# Reading mutations at a minibinder interface

A phenylalanine on one of the target's strands is the most distinctive residue of this site, which mixes aromatic, aliphatic and acidic side chains. The target is a DUF1854 domain-containing protein from Yersiniaceae, and the binder is a helical minibinder of 94 residues. Every structure and binding outcome here comes from computation, and none from measurement.

Target sequence: MEIIGHSIEEFRTRAFYIDKSLVFPCILLFIKIDKGGWFSLTIDEGKCIVSLEESEPKSISLHEITDSFAYPIQKVDMLNKYAGRKLKNVMEYRLTKKDDLCIGIYLQFDSGGLSIIENDGGLSFFDGVCDEILNESQLMSSYDSLW

Starting binder: MILIKKILGGILMIKIPEWKEMGLSNEEILKLVKEEKEKAKKAKKAIKEKKKAGELNEDVARKILKEHGYDDDTIDYIIEKLIEYGLIKSSSNQ

Folding the sequences together gives this model.
């Protein structure tokens, strides 16, 4: 409701670094919509969690980091192609054998879509529907009211 | 297979905090991260080959994981996830 029907303006990710070495490129995804406002998206223990952010998730450069375990917010060039597209629908990849487990999200735009899959210790992105994961899962409508 | 990547990738999320609490240096932790990622990549390939051949079961998966250096507790966790995700059948549920 709050996000569907709006155009996506920008994506950002939270990464994980140890001593400026990249460990996980995306543990959290941020989405900016055209009416203003930022939403965060994660998949945690089989649940898709979307939340309204209280403030802009501001990027920092690596040289500004003082902590050895760091979680900087960064821009991701590969997601730029989705900027400006209108979000038409949101679906979840749910395991066929255990349909209370969400293992991914599909953002359906007015043109194409983006799959966000939990693997390798974080979130991975695939253009369109991720056919490989559909061997063990099915796309189901999301029930979260923030969409 | 993406589900195998999810299971094996999740192990690092558990181990990194444990290594930090054990007092390992960041350099030691980064070395272990690299080793774990390479171990997971090889184990994933071996499991995927057996699944494609229709030869994957609990005993085969345990053998592969042991050969790739996973300890028994980690193997038990991985096997539970493989069963939960429907990639192998429980031996008690034939």
């Amino acid at each position: 409701m709050e996000i569907i029907g709006h155009s996506i303006e920008e994506f950002r990710t939270r990464a994980f670094y140890i001593d400026k070495s990249l460990v996980f490129p995306c543990i959290l995804l941020f989405i900016k919509i055209d009416k203003g406002g930022w939403f965060s998206l994660t998949i945690d223990e089989g649940k898709c969690i979307v939340s309204l952010e209280e403030s802009e998730p501001k990027s920092i450069s690596l040289h500004e980091i003082t902590d050895s375990f760091a979680y900087p917010i960064q821009k991701v060039d590969m997601l730029n192609k989705y900027a400006g597209r209108k979000l038409k629908n949101v679906m979840e990849y749910r395991l066929t054998k255990k349909d209370d487990l969400c293992i991914g999200i599909y953002l359906q735009f007015d043109s194409g879509g983006l799959s966000i899959i939990e693997n390798d210790g974080g979130l991975s992105f695939f253009d369109g529907v991720c056919d490989e994961i559909l061997n063990e899962s099915q796309l189901m409508s999301s029930y979260d009211s923030l969409w | 297979m993406i589900l195998i990547k999810k299971i094996l990738g999740g192990i690092l999320m558990i181990k990194i905090p444990e290594w930090k609490e054990m007092g390992l240096s960041n350099e030691e932790i980064l070395k272990l991260v690299k080793e774990e990622k390479e171990k997971a990549k090889k184990a994933k390939k071996a499991i995927k080959e057996k699944k494609k051949a229709g030869e994957l079961n609990e005993d085969v998966a345990r053998k592969i994981l042991k050969e790739h250096g996973y300890d028994d507790d980690t193997i038990d966790y991985i096997i539970e996830k493989l069963i939960e995700y429907g990639l192998i059948k429980s031996s008690s549920n034939q």

The binder's helix 1 runs from target I133 past D120 to that phenylalanine, F24. Helix 2 meets target I18 and D19, and helix 4 meets target L95 and L101. Each step mutates the working design, the best binder so far, and is compared with it.

## Step 1: I2→W

I2→W makes predicted binding weaker. At the start of helix 1, I2 rests against target E132 and I133. The larger tryptophan keeps I133 and reaches target I117 and N119 but leaves E132, while binder E84 loses target L101. The ring may shift the binder slightly. I2 stays.

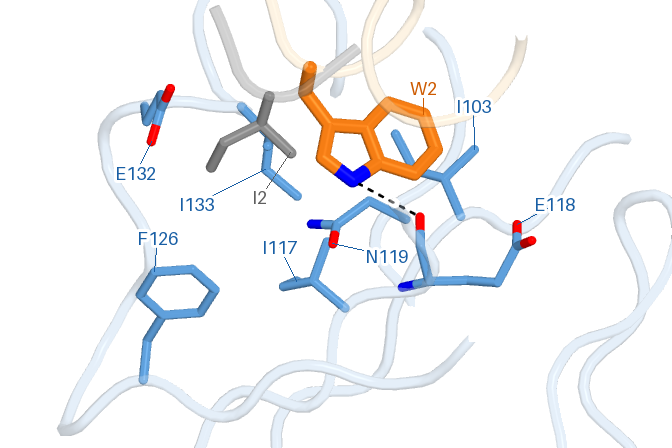
I2→W near target I117, N119, E132 and I133, with the old side chain gray, the new one orange and target residues blue. Here and below, any dashes link polar atoms that lie close in one sampled model; a bond that most other predictions lack is treated as absent in the text.

## Step 2: K5→R

With K5→R in place, the binder is predicted to roughly match the working design. K5, on helix 1, lies against target N119 and D120 and forms a salt bridge with D120. Arginine preserves all this and adds a backbone hydrogen bond to D120. Either positive side chain seems to serve, and K5 stays.

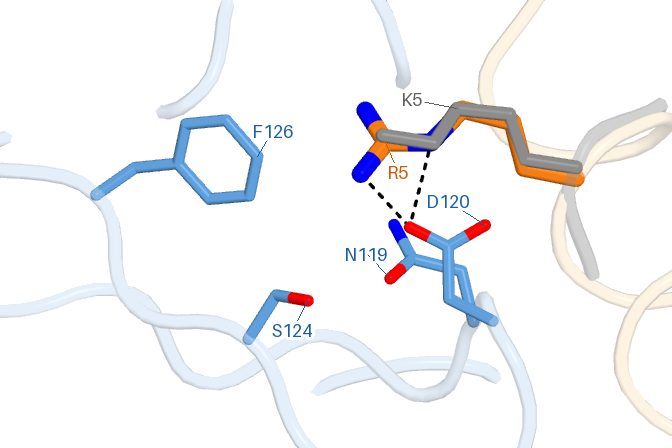
K5→R beside target N119 and D120.

## Step 3: V33→S

What V33→S produces in the model is far weaker binding. V33, on helix 2, only grazes target V23, and serine makes no lasting contact. Binder N26 also loses its hydrogen bond to target D19. So small a direct contact hardly explains the drop; the hydrophobic valine may help hold helix 2 in position. It is retained.

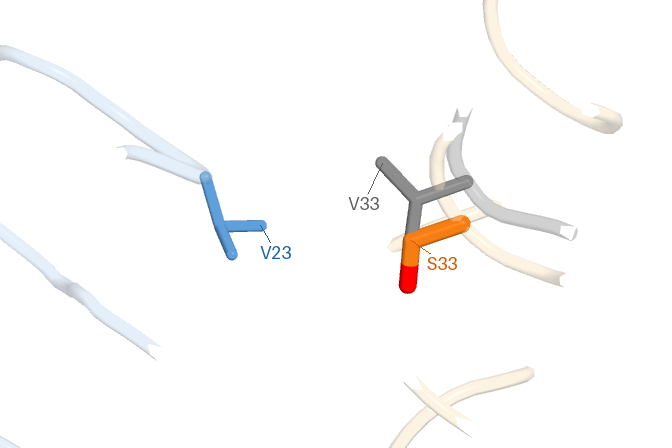
V33→S beside target V23.

## Step 4: G9→K

G9→K makes predicted binding much weaker. G9 sits where helix 1 skims the target's D120–G121 loop. Lysine reaches D120, but binder K5 loses its packing and salt bridge there. A long side chain probably crowds a spot where glycine allows close approach, so G9 stays.

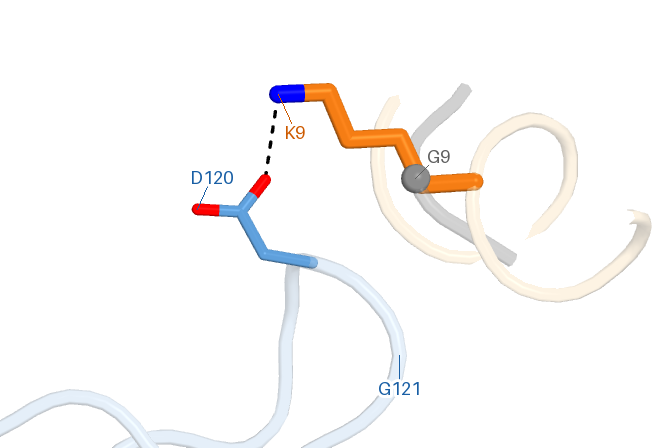
G9→K beside target D120 and G121.

## Step 5: L87→M

With L87→M in place, the binder is expected to bind about as well as the working design. L87 lies in a loop and just brushes target E136, while methionine finds no stable contact. This position appears peripheral, and the mutation is dropped.

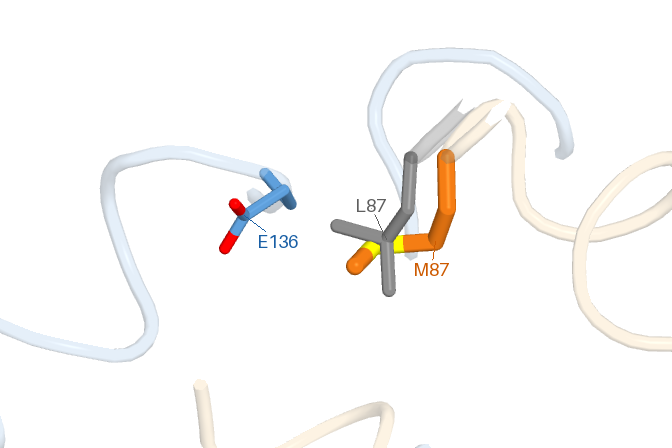
L87→M near target E136.

## Step 6: G10→R and M13→R

Together, G10→R and M13→R produce tighter predicted binding. On helix 1, G10 scarcely reaches target G121, whereas R10 forms salt bridges with target D44, E45 and E118. R13 keeps methionine's packing against target F24 and G121 and adds a hydrogen bond to the G121 backbone.

Arginine suits both settings, since its long stem can pack while its charged tip binds oxygen atoms. Neither mutation is tested alone, so the credit is shared. Both enter the working design.

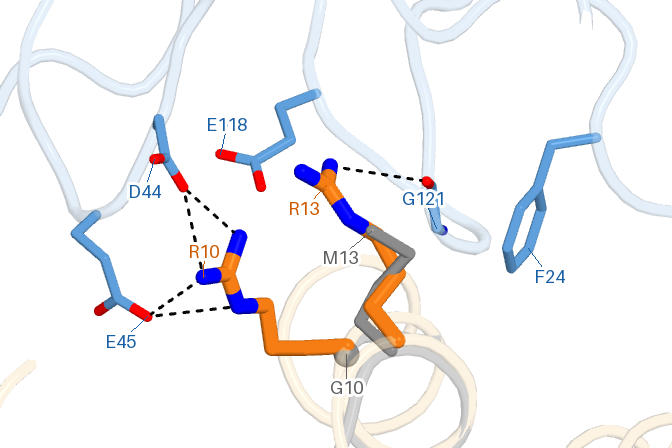
G10→R and M13→R among target F24, D44, E45, E118 and G121.

## Step 7: K5→R

K5→R makes no appreciable difference to predicted binding in this new background. Lysine already has both the salt bridge and the backbone hydrogen bond to target D120. Arginine adds only some packing against that residue, and K5 remains.

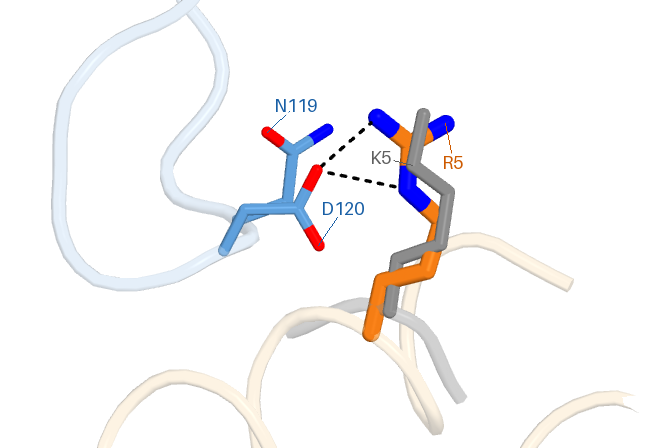
K5→R next to target N119 and D120.

## Step 8: K5→R and V33→I

With K5→R and V33→I in place, the binder appears in the model to match the working design. R5 reproduces lysine's contacts with target N119 and D120. I33 rests more fully on target V23 than valine does, and seems to be tolerated as a similar branched hydrophobic residue. Neither mutation is kept.

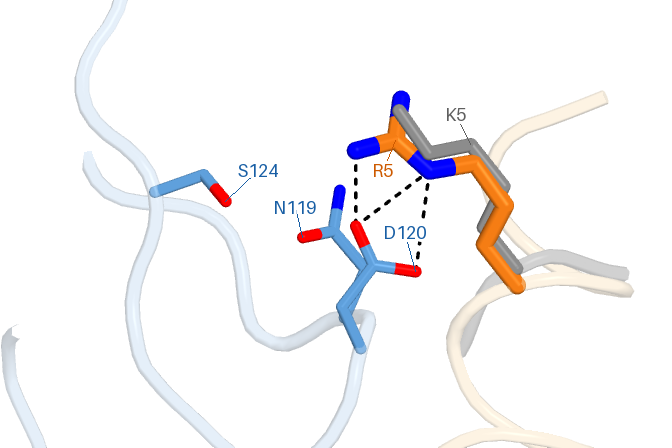
K5→R near target N119, D120 and S124.

## Step 9: L12→F and R13→L

What L12→F and R13→L produce is far weaker predicted binding. Beforehand, both helix 1 residues lie against target F24, and R13 also hydrogen-bonds to the backbone of target G121. Leucine cannot make that side-chain bond, but the variant has no reliable modelled placement, so its contacts cannot be read. The pair is discarded.

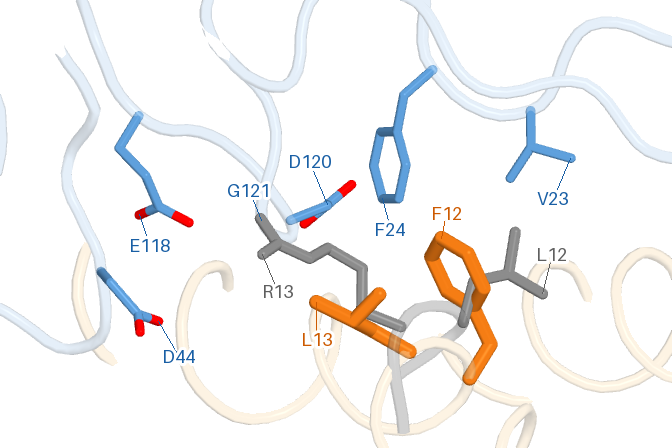
L12→F and R13→L near target V23, F24 and G121.

## Step 10: L12→F

L12→F alone makes predicted binding far weaker, and again the binder cannot be placed with confidence. A rigid ring may not fit where leucine meets target F24. This mutation is enough to account for the previous outcome, which leaves the effect of R13→L unknown. L12 stays.

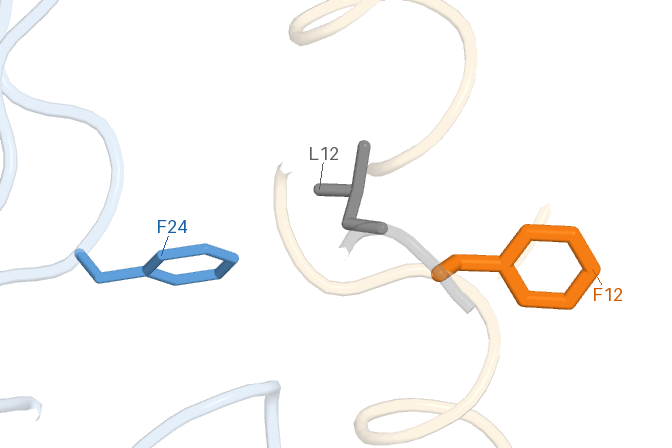
L12→F beside target F24, with the variant laid onto the earlier design's pose.

## Step 11: K6→I

With K6→I in place, the binder is predicted to outbind the working design. K6, on helix 1, touches target I103 and forms a salt bridge with target E118. Isoleucine gives up the charge and packs against both. New hydrogen bonds join binder K5 to target N119, binder G9 to target G121 through their backbones, and binder Y77 to target E45, though a few contacts of binder I2 and K5 lapse.

A compact hydrophobic residue probably seats better on I103, and R10 is available to pair with E118. I6 joins the working design.

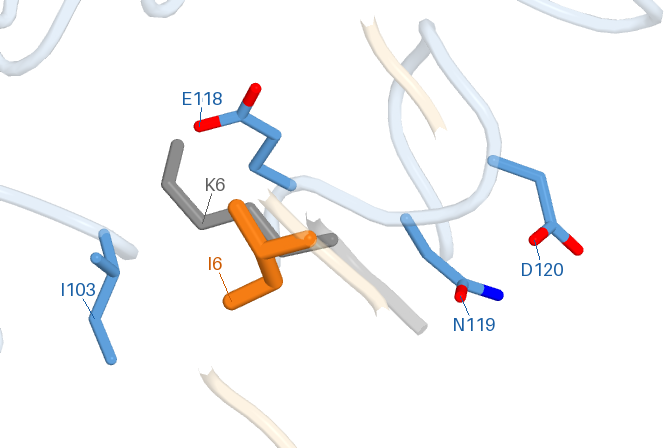
K6→I beside target I103 and E118.

## Step 12: K5→R

What K5→R produces alongside I6 is essentially unaltered predicted binding. Arginine keeps the hydrogen bond to target N119 and moves the salt bridge from target D120 to target E132. Trading one acidic partner for another seems to gain nothing, so K5 stays.

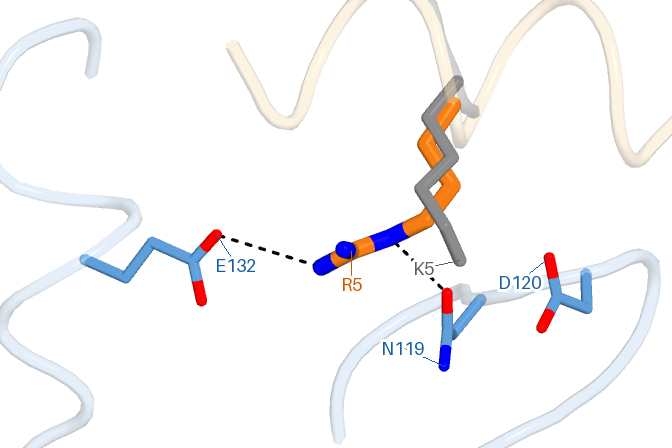
K5→R among target N119, D120 and E132.

## Step 13: K5→Y and L12→M

K5→Y with L12→M makes predicted binding weaker. Tyrosine loses lysine's hydrogen bond to target N119 and salt bridge to target D120, and finds no steady replacement. M12 still lies against target F24. The lost charge is a plausible cause, but a poorer fit of methionine cannot be excluded. Both are dropped.

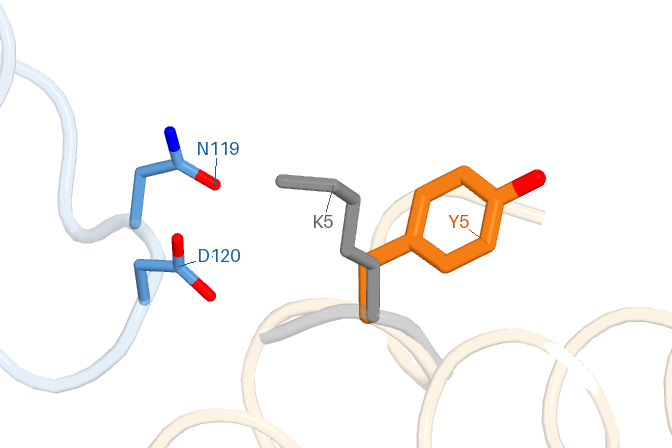
K5→Y near target N119 and D120.

## Step 14: N26→R and V33→Y

With N26→R and V33→Y in place, the binder is predicted to underperform the working design. On helix 2, N26 touches target I18 and hydrogen-bonds to target D19 and S68. Arginine exchanges those bonds for a salt bridge with D19 and leaves I18. Y33 goes beyond valine's light touch, packing against target V23 and hydrogen-bonding to its backbone.

Meanwhile binder G9 loses its bond to target G121, and binder I16 loses target F69. The added bulk may displace helix 1, though either mutation could be responsible. Neither is kept.

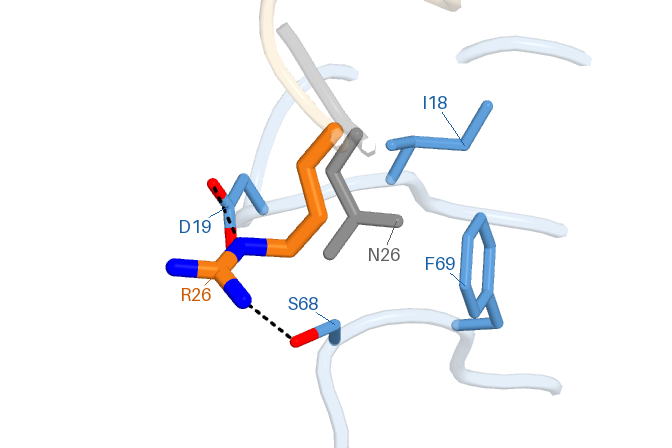
N26→R among target I18, D19, S68 and F69.

## Step 15: I2→W

What I2→W produces in this background is about the same predicted binding. I2 touches only target I133. Tryptophan adds target I117, N119, F126 and E132, plus a hydrogen bond to the E118 backbone. Binder K44 takes over the salt bridge to target D120 from K5, and binder I16 loses target F24. As in step 1, local gains seem to cost contacts elsewhere, although here they roughly balance. I2 stays.

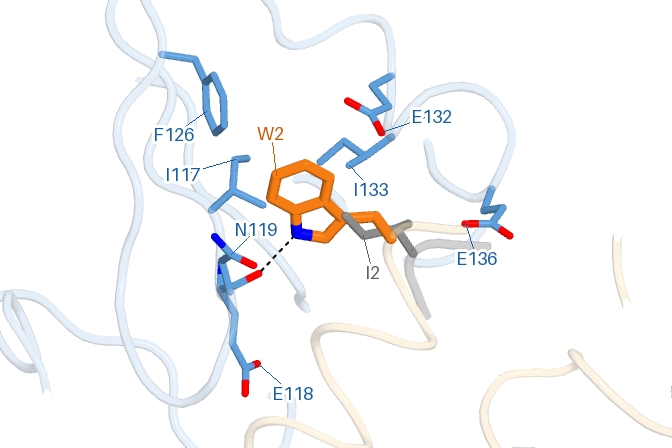
I2→W among target I117, E118, N119, F126, E132 and I133.

## The resulting design

The best design carries K6→I, G10→R and M13→R. It is predicted to bind more strongly than the starting binder, and its interface is modelled with confidence.

Final binder: MILIKIILGRILRIKIPEWKEMGLSNEEILKLVKEEKEKAKKAKKAIKEKKKAGELNEDVARKILKEHGYDDDTIDYIIEKLIEYGLIKSSSNQ

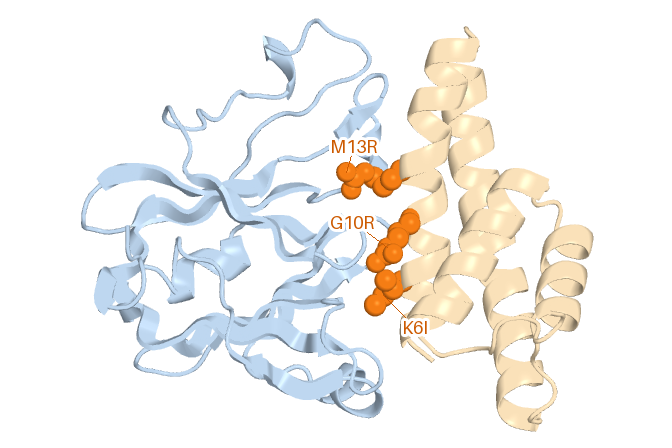
The final complex, with the target pale blue, the binder pale orange and side chains that differ from the start as orange spheres.

## What this target wants from a binder

Helix 1 carries much of the modelled interface. The predictions favor isoleucine at binder position 6 against target I103, glycine at 9 beside the target's D120–G121 loop, and leucine at 12 against target F24. They favor arginines at 10 and 13 as a pair, the first facing target E45 and E118 and the second target F24 and G121. Lysine and arginine do equally well at position 5.

On helix 2, the predictions support valine or isoleucine at 33 and keeping N26 by target D19 and S68, although N26 is never mutated alone. Binder L3, I16, L30 and Y85 supply further hydrophobic packing, but their alternatives are untested.

The predictions argue most strongly against lysine at 9, phenylalanine at 12 and serine at 33. Tryptophan at 2 offers no predicted advantage, and the pairs K5→Y with L12→M and N26→R with V33→Y are disfavored. Extra bulk seems to pay only when the rest of the interface stays in place.